The starting design is a 64-residue minibinder with two helices joined by a long loop, modelled against a DNA primase from Streptomyces, or possibly one domain of it.

Target sequence: MPRDRVMIPAAARWMTESGAQLAHLQQAWTTGTLAEVPIGRLWDIVRITDRLGRMTLARAAALGAPIGPVLEVPARGVVEVVVPPGTAAAWPALPWTTAAASGHLICPVPPMHRAGGRGRAPRHWLVPPVGPHLATDPDALCESVAAELLHRAIAAELLRHDTYAHPDTAAKGNAR

Starting binder: MKYKLKLSDKTKKIIKAFKEVKKELAKEFSGKNGKDFSPAWFSTDPFPSEEAADEFLRMLAALL

All structures and effects on binding described here come from computational prediction, not measurement.

Near the binder's N-terminus, L5 nestles among target A90, W91, P138 and C142, while S8 and T11 hydrogen-bond to target E143. Both binder helices lean on the target helix bearing A146, L150 and A153. The connecting loop places P46 and F47 against P95 and W96, which lie in a loop of the target. Each candidate carries several swaps in the binder and is compared with the incumbent, the best design so far.

The first candidate combines Y3N, F18I, E28K and T44V. Y3 rests on target G86 and P138, F18 in the first helix on target L94, P95 and L149, and T44 in the long loop on target R47, T49 and V78; E28 has no regular partner. The predicted effect is large and positive, and all four swaps are carried forward. V44 keeps the threonine's contacts, reaches target W96, T97 and T98, and forms a backbone hydrogen bond with W96, whereas N3 and I18 make only light contact. Replacing a hydroxyl with a methyl may suit this partly nonpolar patch, although no swap is isolated.

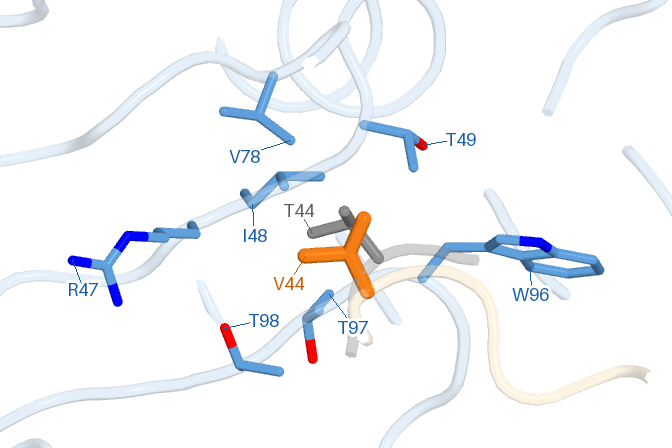
T44V beside target R47, T49, V78 and W96, with the old side chain gray, the new one orange and target residues blue. Dashes in these pictures mark polar contacts in a single prediction; the text counts only contacts that most of the models share.

The next candidate carries S38T, F42L, F47P and R58K. S38 is free of the target, F42 grazes target R76, F47 covers target P95 and W96, and R58 lies against target R160. Predicted binding is reduced. K58 preserves its contact, but P47 disengages and the V44 backbone bond disappears. Proline probably cannot replace the broad aromatic face at position 47.

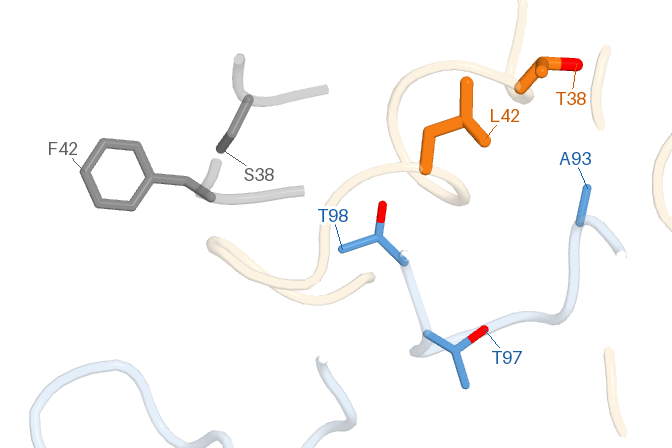
F42L and S38T near target A93, T97 and T98, with the old binder laid onto the new pose.

I14F, A53E, L57I and L60M alter both helices. On the target, I14 meets A146 and L150, A53 brushes W96 and R176, L57 contacts W96, R152 and A153, and L60 meets A153. The set is predicted to weaken binding. F14 and M60 both reach target L149 and E53 settles on target W96, but I57 and V44 loosen their hold on that tryptophan. Larger side chains may displace packing that already fits.

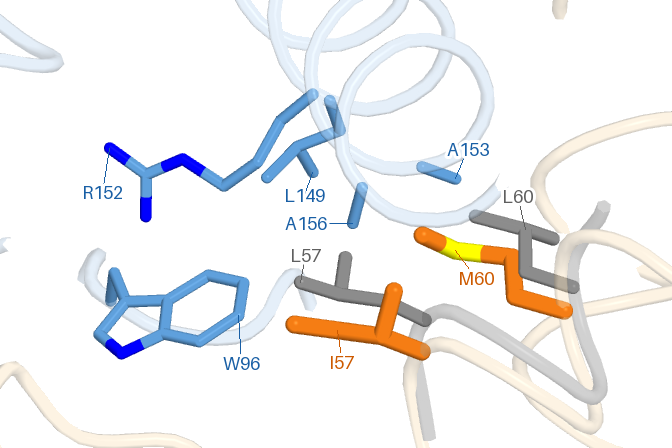
L57I and L60M with target W96, L149, R152 and A153.

Another candidate introduces K2Q, K6Y, T11Y and F42E. K2 and F42 touch the target lightly, while the K6 backbone hydrogen-bonds to target D139 and T11 bonds to target E143. The predicted effect is strongly negative. The binder shifts, and none of the new residues finds a lasting contact. A tyrosine at position 11 is plausibly too long to place its hydroxyl where threonine meets the carboxylate.

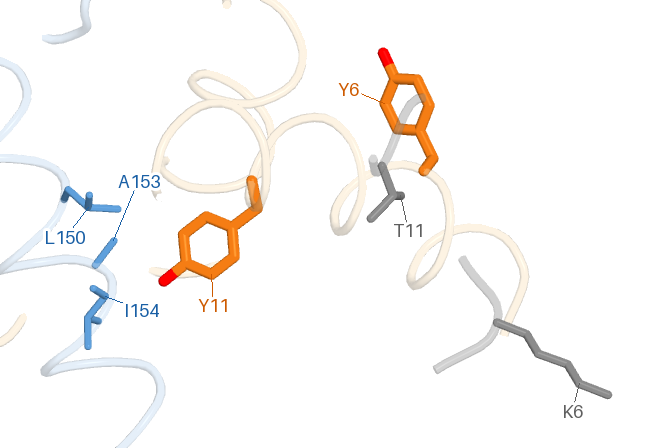
T11Y and K6Y with target L150, A153 and I154, the old binder overlaid on the new pose.

K10R, D45P, A61N and L64E come next. K10 and D45 make glancing contacts; near the binder's C-terminus, A61 sits on target A153 and L64 on target L150. These swaps are predicted to impair binding severely. No reliable pose emerges, so contacts cannot explain the result, though polar groups would be expected to suit this nonpolar helix face poorly.

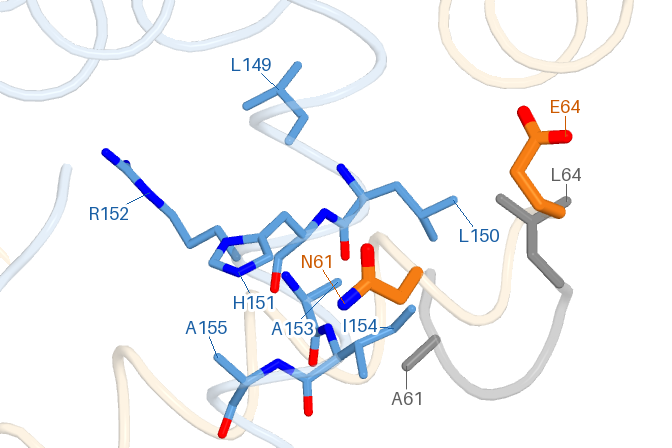
A61N and L64E near target L150, A153 and I154, with the variant laid onto the earlier pose.

W41F and F42G change neighbours in the long loop. In the incumbent, W41 has no stable partner and F42 only skims target R76. Predicted binding is improved, and this candidate becomes the incumbent. F41 now lies on target A93 and P95, the G42 backbone bonds to target L94 and T98, and binder S43 pairs with the backbone of target W96 and T97. V44 gives up its own bond to W96. A smaller ring followed by a flexible glycine probably lets the two main chains run closely together.

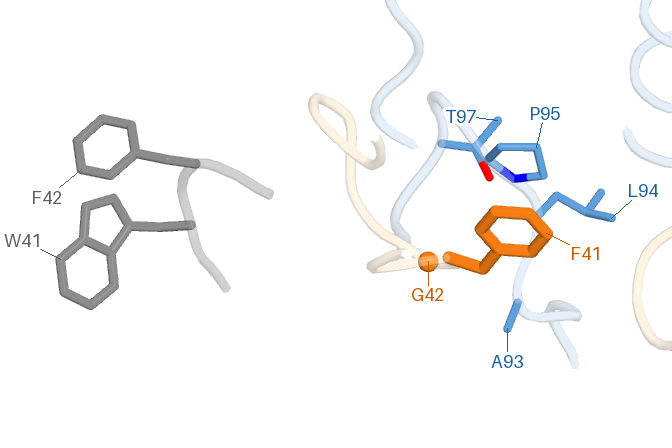
W41F and F42G beside target A93, L94, P95 and T97, the old binder overlaid on the new pose.

In the second helix, L57I and R58P replace the leucine against target W96, R152 and A153 and the arginine against target R160. Predicted binding is greatly reduced. I57 retains those partners, but P58 has none, and F41 and G42 lose contacts with the target loop. Proline lacks the amide hydrogen that a helix needs, so a distorted helix is a likely cause.

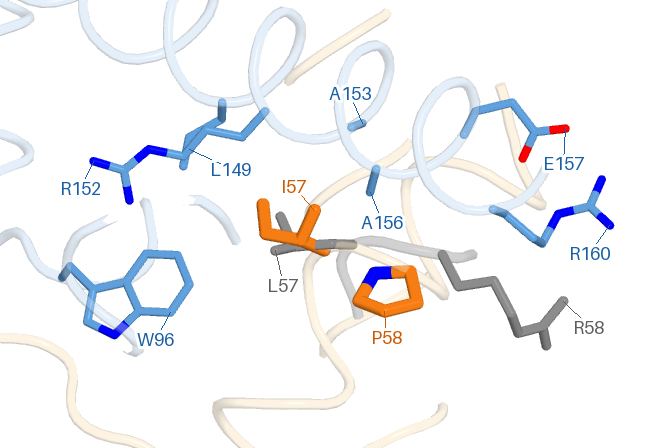
L57I and R58P with target W96, R152, A153 and R160.

The following candidate has K6R, L7E, G42S and R58Y. On the target, K6 bonds to D139, L7 lies over C142 and E143, G42 bonds to L94 and T98, and R58 meets R160. The combination is predicted to weaken binding sharply. The pose moves, R6 and E7 detach, and the S43 backbone bonds vanish, although Y58 adds target A156. Glutamate at position 7 may be repelled by the acidic surface that leucine covers.

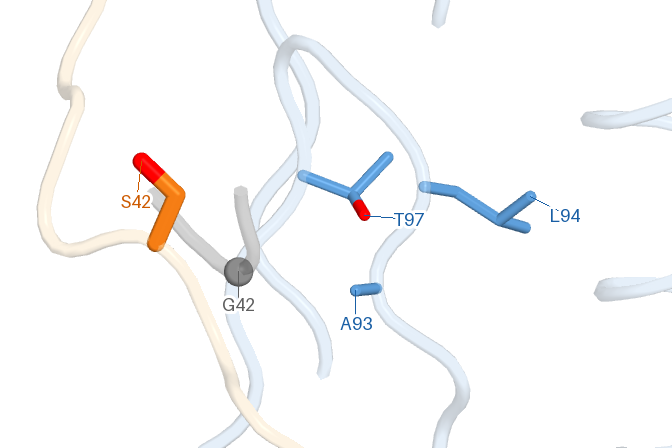
G42S beside target A93, L94 and T97.

L5K, I14V, P46I and D54G span the binder. L5 occupies the pocket around target W91 and C142, I14 contacts target A146 and L150, P46 rests on target P95 and W96, and D54 grazes target R160. A large negative effect is predicted. In a shifted pose, K5 only brushes target D139, V14 keeps little contact, and I46 and G54 have none. A charge is probably unwelcome in the nonpolar pocket, though the other swaps may contribute.

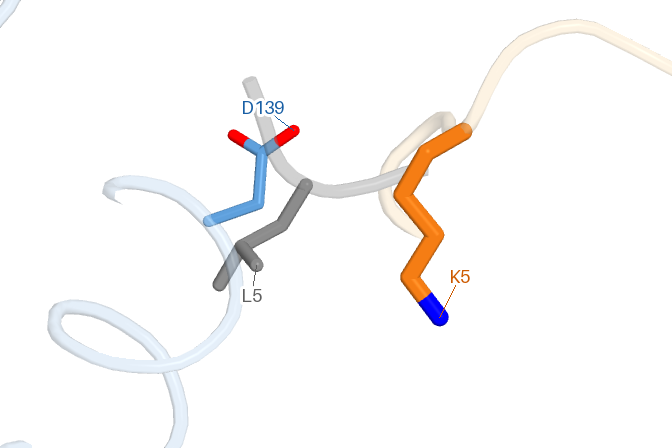
L5K near target D139, with the old binder laid onto the new pose.

K2Q, K6R, K10E and F47D make the binder more acidic overall. In this incumbent, K2 forms a salt bridge with target D139 and a backbone bond with target P85. K6 also bonds to D139, K10 is unengaged, and F47 covers target P95 and W96. The swaps are predicted to impair binding. R6 keeps the backbone bond, but Q2 and D47 lose their partners, suggesting a cost from removing the charge pair, the aromatic packing or both.

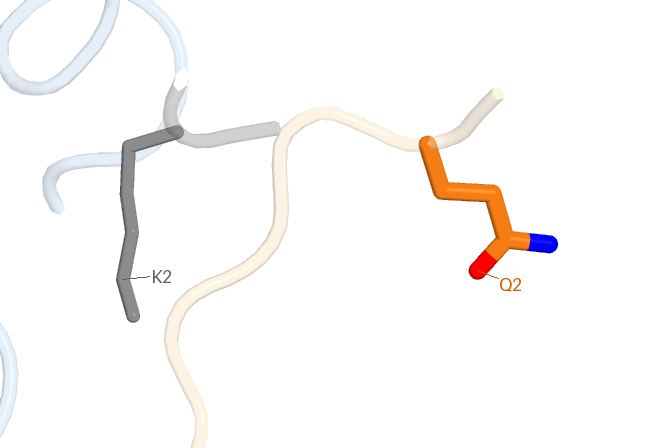
K2Q, with the old binder overlaid on the new pose and no target residue near enough to draw.

K6N and G42F change two residues that bond through their backbones, K6 to target D139 and G42 to target L94 and T98. The predicted effect is negative. N6 maintains its bond, whereas F42 turns to target R76, F41 leaves the target loop, and S43 loses its bond to target W96. The restored ring appears to obstruct the close approach of the main chains.

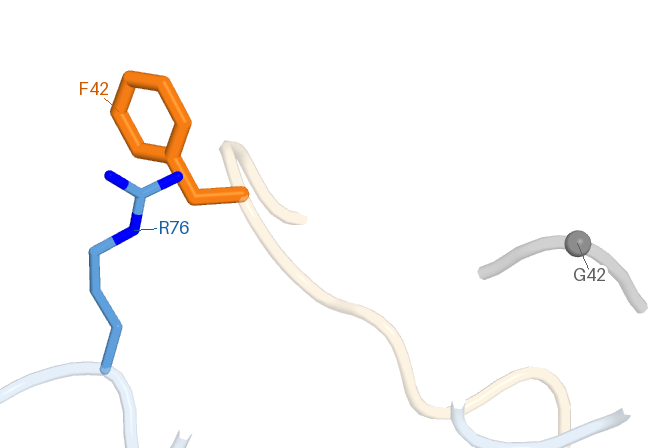
G42F beside target R76, with the old binder laid onto the new pose.

L5V and I18Q alter the leucine among target A90, W91, P138 and C142 and an isoleucine lightly touching target L94, P95 and L149. Predicted binding is much reduced. V5 contacts target D139 in place of the pocket, while Q18 gains a hydrogen bond to the backbone of target A93 and rests on L94. Valine is probably too short to fill the pocket, so nonpolar character alone may not suffice there.

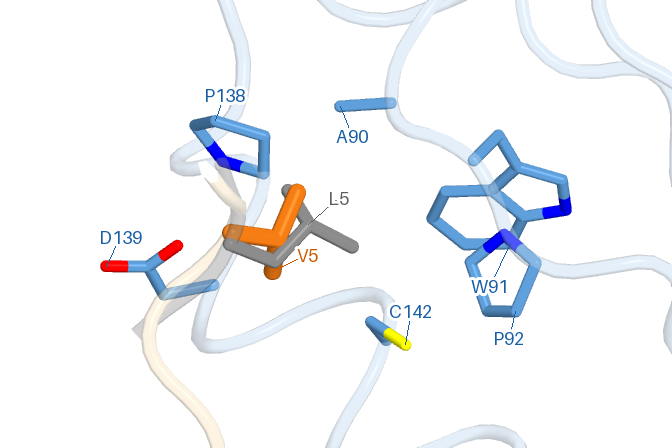
L5V with target A90, W91, P138, D139 and C142.

G42F is next paired with L57F, changing the glycine bonded to target L94 and T98 and the leucine on target W96, R152 and A153. This pair is predicted to weaken binding. F57 keeps the leucine's partners and adds target L149, but F42 finds no lasting contact and F41 again lets go. The loop is the likelier source of the loss.

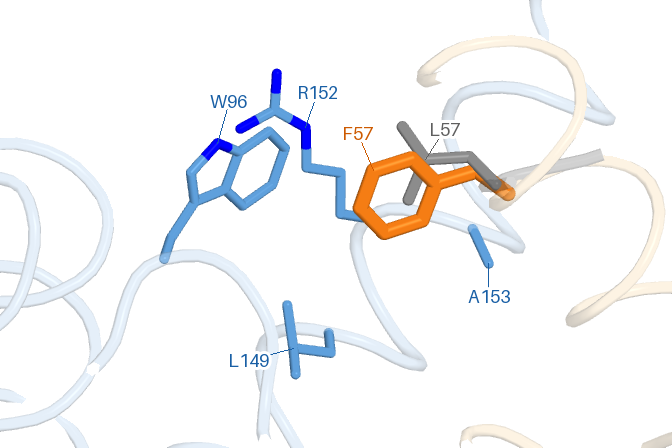
L57F among target W96, L149, R152 and A153.

Combining K6N with L57F changes the residue bonded to target D139 and the same leucine beside target W96. Predicted binding is essentially unchanged, and the incumbent stays. N6 preserves the backbone bond, which needs no particular side chain, and F57 again reaches target L149. Since these swaps are tolerated together, G42F probably accounts for the two preceding losses.

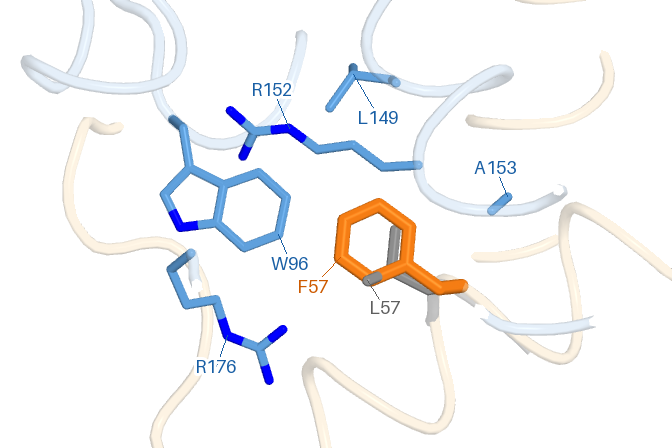
L57F with target W96, L149, R152, A153 and R176.

M1Q and F47Y replace the terminal methionine on target G86 and the ring on target P95 and W96. Here the predicted effect is negative. Q1 touches target P85 and G86, but Y47 retains only W96, and G42 and S43 lose their pairing with the target backbone. The added hydroxyl may reposition the ring and pull the loop out of register.

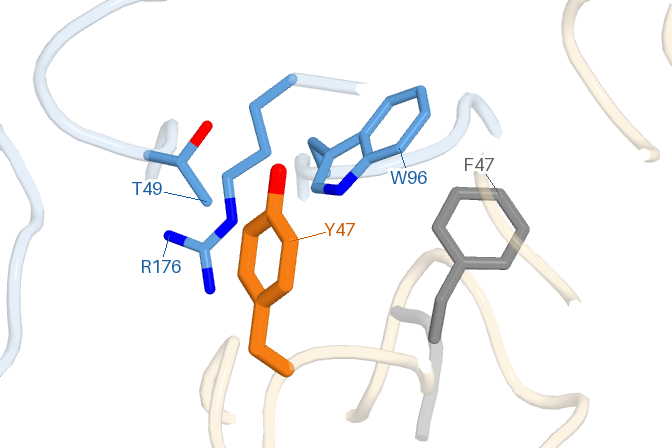
F47Y near target T49, W96 and R176, the old binder overlaid on the new pose.

A further candidate contains K10I, P46A, F47E and R58L. K10 has no regular partner, P46 and F47 share target P95 and W96, and R58 adjoins target R160. Predicted binding is reduced. L58 adds target A156, but A46 and E47 both disengage and G42 loses its hydrogen bonds. The proline and phenylalanine rings seem to help hold the neighbouring backbone in place.

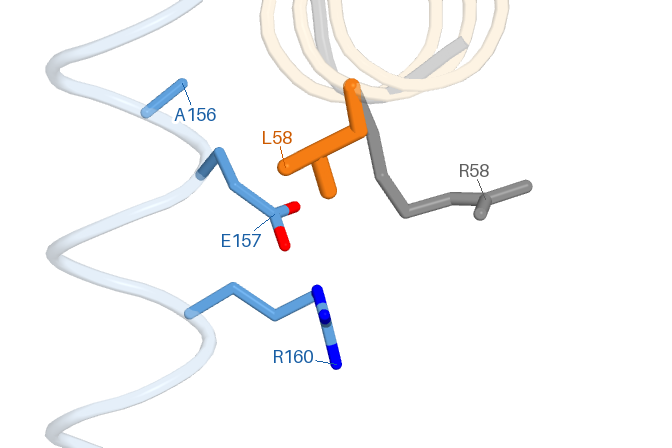
R58L beside target A156, E157 and R160.

I18G and G42F remove a side chain that skims target L94, P95 and L149 and add one where glycine bonds to target L94 and T98. The pair is predicted to impair binding. G18 makes no stable contact, and F42 takes over target A93 from F41. This fits the other G42F candidates, although glycine may also destabilize the first helix.

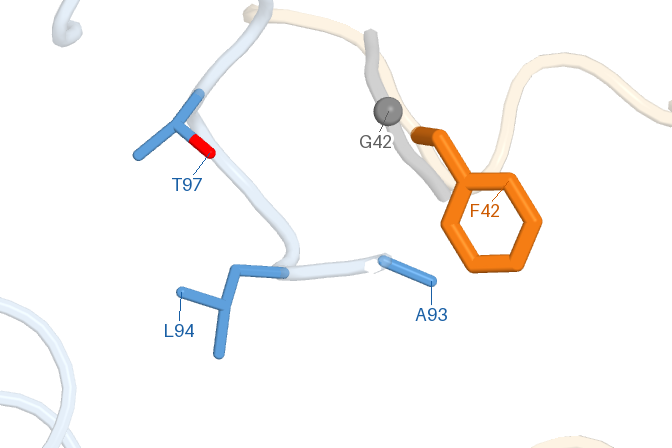
G42F with target A93, L94 and T97.

K2S, T11N, G42N and V44T all introduce small polar side chains. On the target, K2 pairs with D139, T11 with E143, and G42 with L94 and T98, while V44 lies against R47, V78 and T97. A negative effect on binding is predicted. N11 and N42 keep hydrogen bonds to the same partners, but S2 detaches and T44 loses target T97. The lost salt bridge and thinner packing are therefore the more apparent explanations.

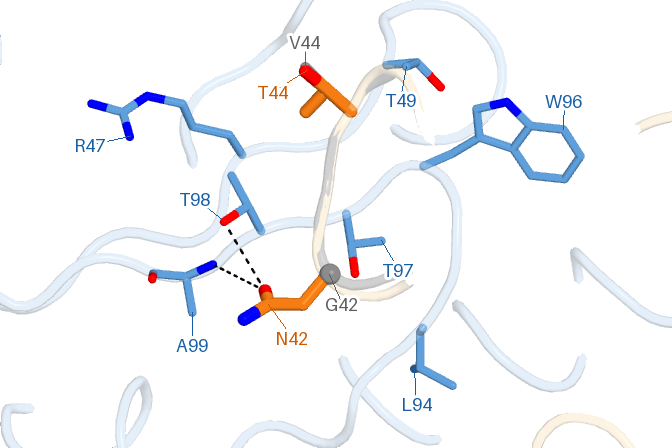
V44T and G42N with target R47, L94, W96, T97 and T98.

K2E, I15V, P46E and F56P change the lysine paired with target D139, the isoleucine on target P92, and two residues against target P95 and W96. Together they are predicted to weaken binding. V15 holds its contact, whereas E2, E46 and P56 lose theirs. Charge repulsion, lost ring packing and a proline in the second helix could each contribute.

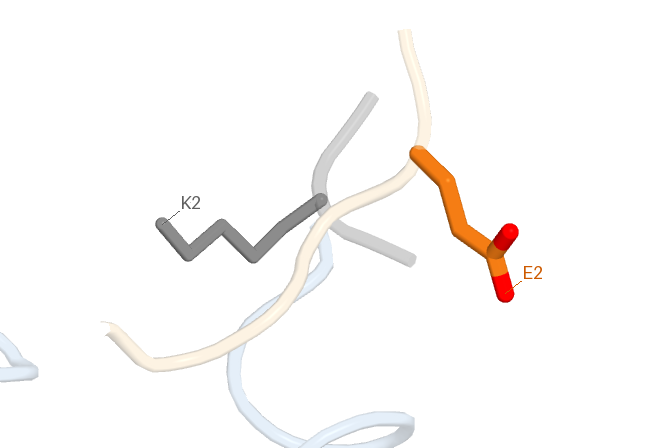
K2E, with the old binder laid onto the new pose and no target residue within drawing range.

The best design overall carries Y3N, F18I, E28K, W41F, F42G and T44V. Its predicted binding is greatly improved over the start, and its interface is modelled with confidence.

Final binder: MKNKLKLSDKTKKIIKAIKEVKKELAKKFSGKNGKDFSPAFGSVDPFPSEEAADEFLRMLAALL

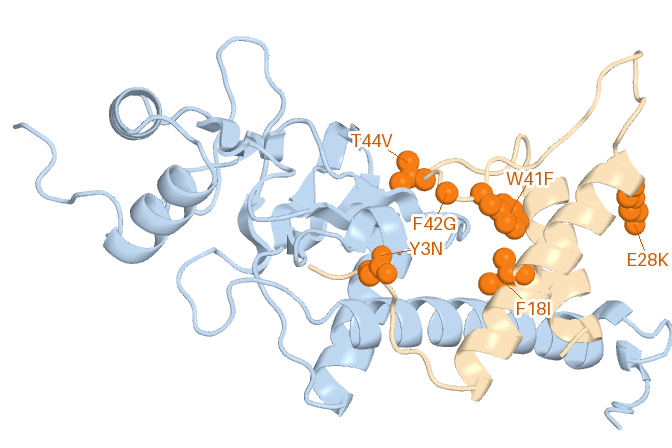
The whole final complex, with the target pale blue, the binder pale orange and side chains that differ from the start as orange spheres.

The predictions favor a binder whose long loop lies closely along target residues A93 to T98. In the preferred arrangement, binder F41 covers target A93 and P95, G42 and S43 supply backbone hydrogen bonds, and a small nonpolar V44 meets the target's strands. Binder P46, F47 and F56 surround target P95 and W96 with rings. At the N-terminus, the favored residues are a lysine at position 2 for target D139, a leucine at 5 to fill the pocket, a nonpolar residue at 7, and small hydrogen-bonding side chains at 8 and 11 for target E143. Binder I14, L57, L60, A61 and L64 give the target helix a nonpolar partner, and phenylalanine at 57 with asparagine at 6 is tolerated.

Because the swaps come in groups, most individual preferences remain inferences. With that limit, the predictions argue against phenylalanine at binder position 42, replacing the rings at 46 and 47, shortening or charging position 5, placing acidic residues near target D139 and E143, and putting proline in the second helix or polar groups on its contact face.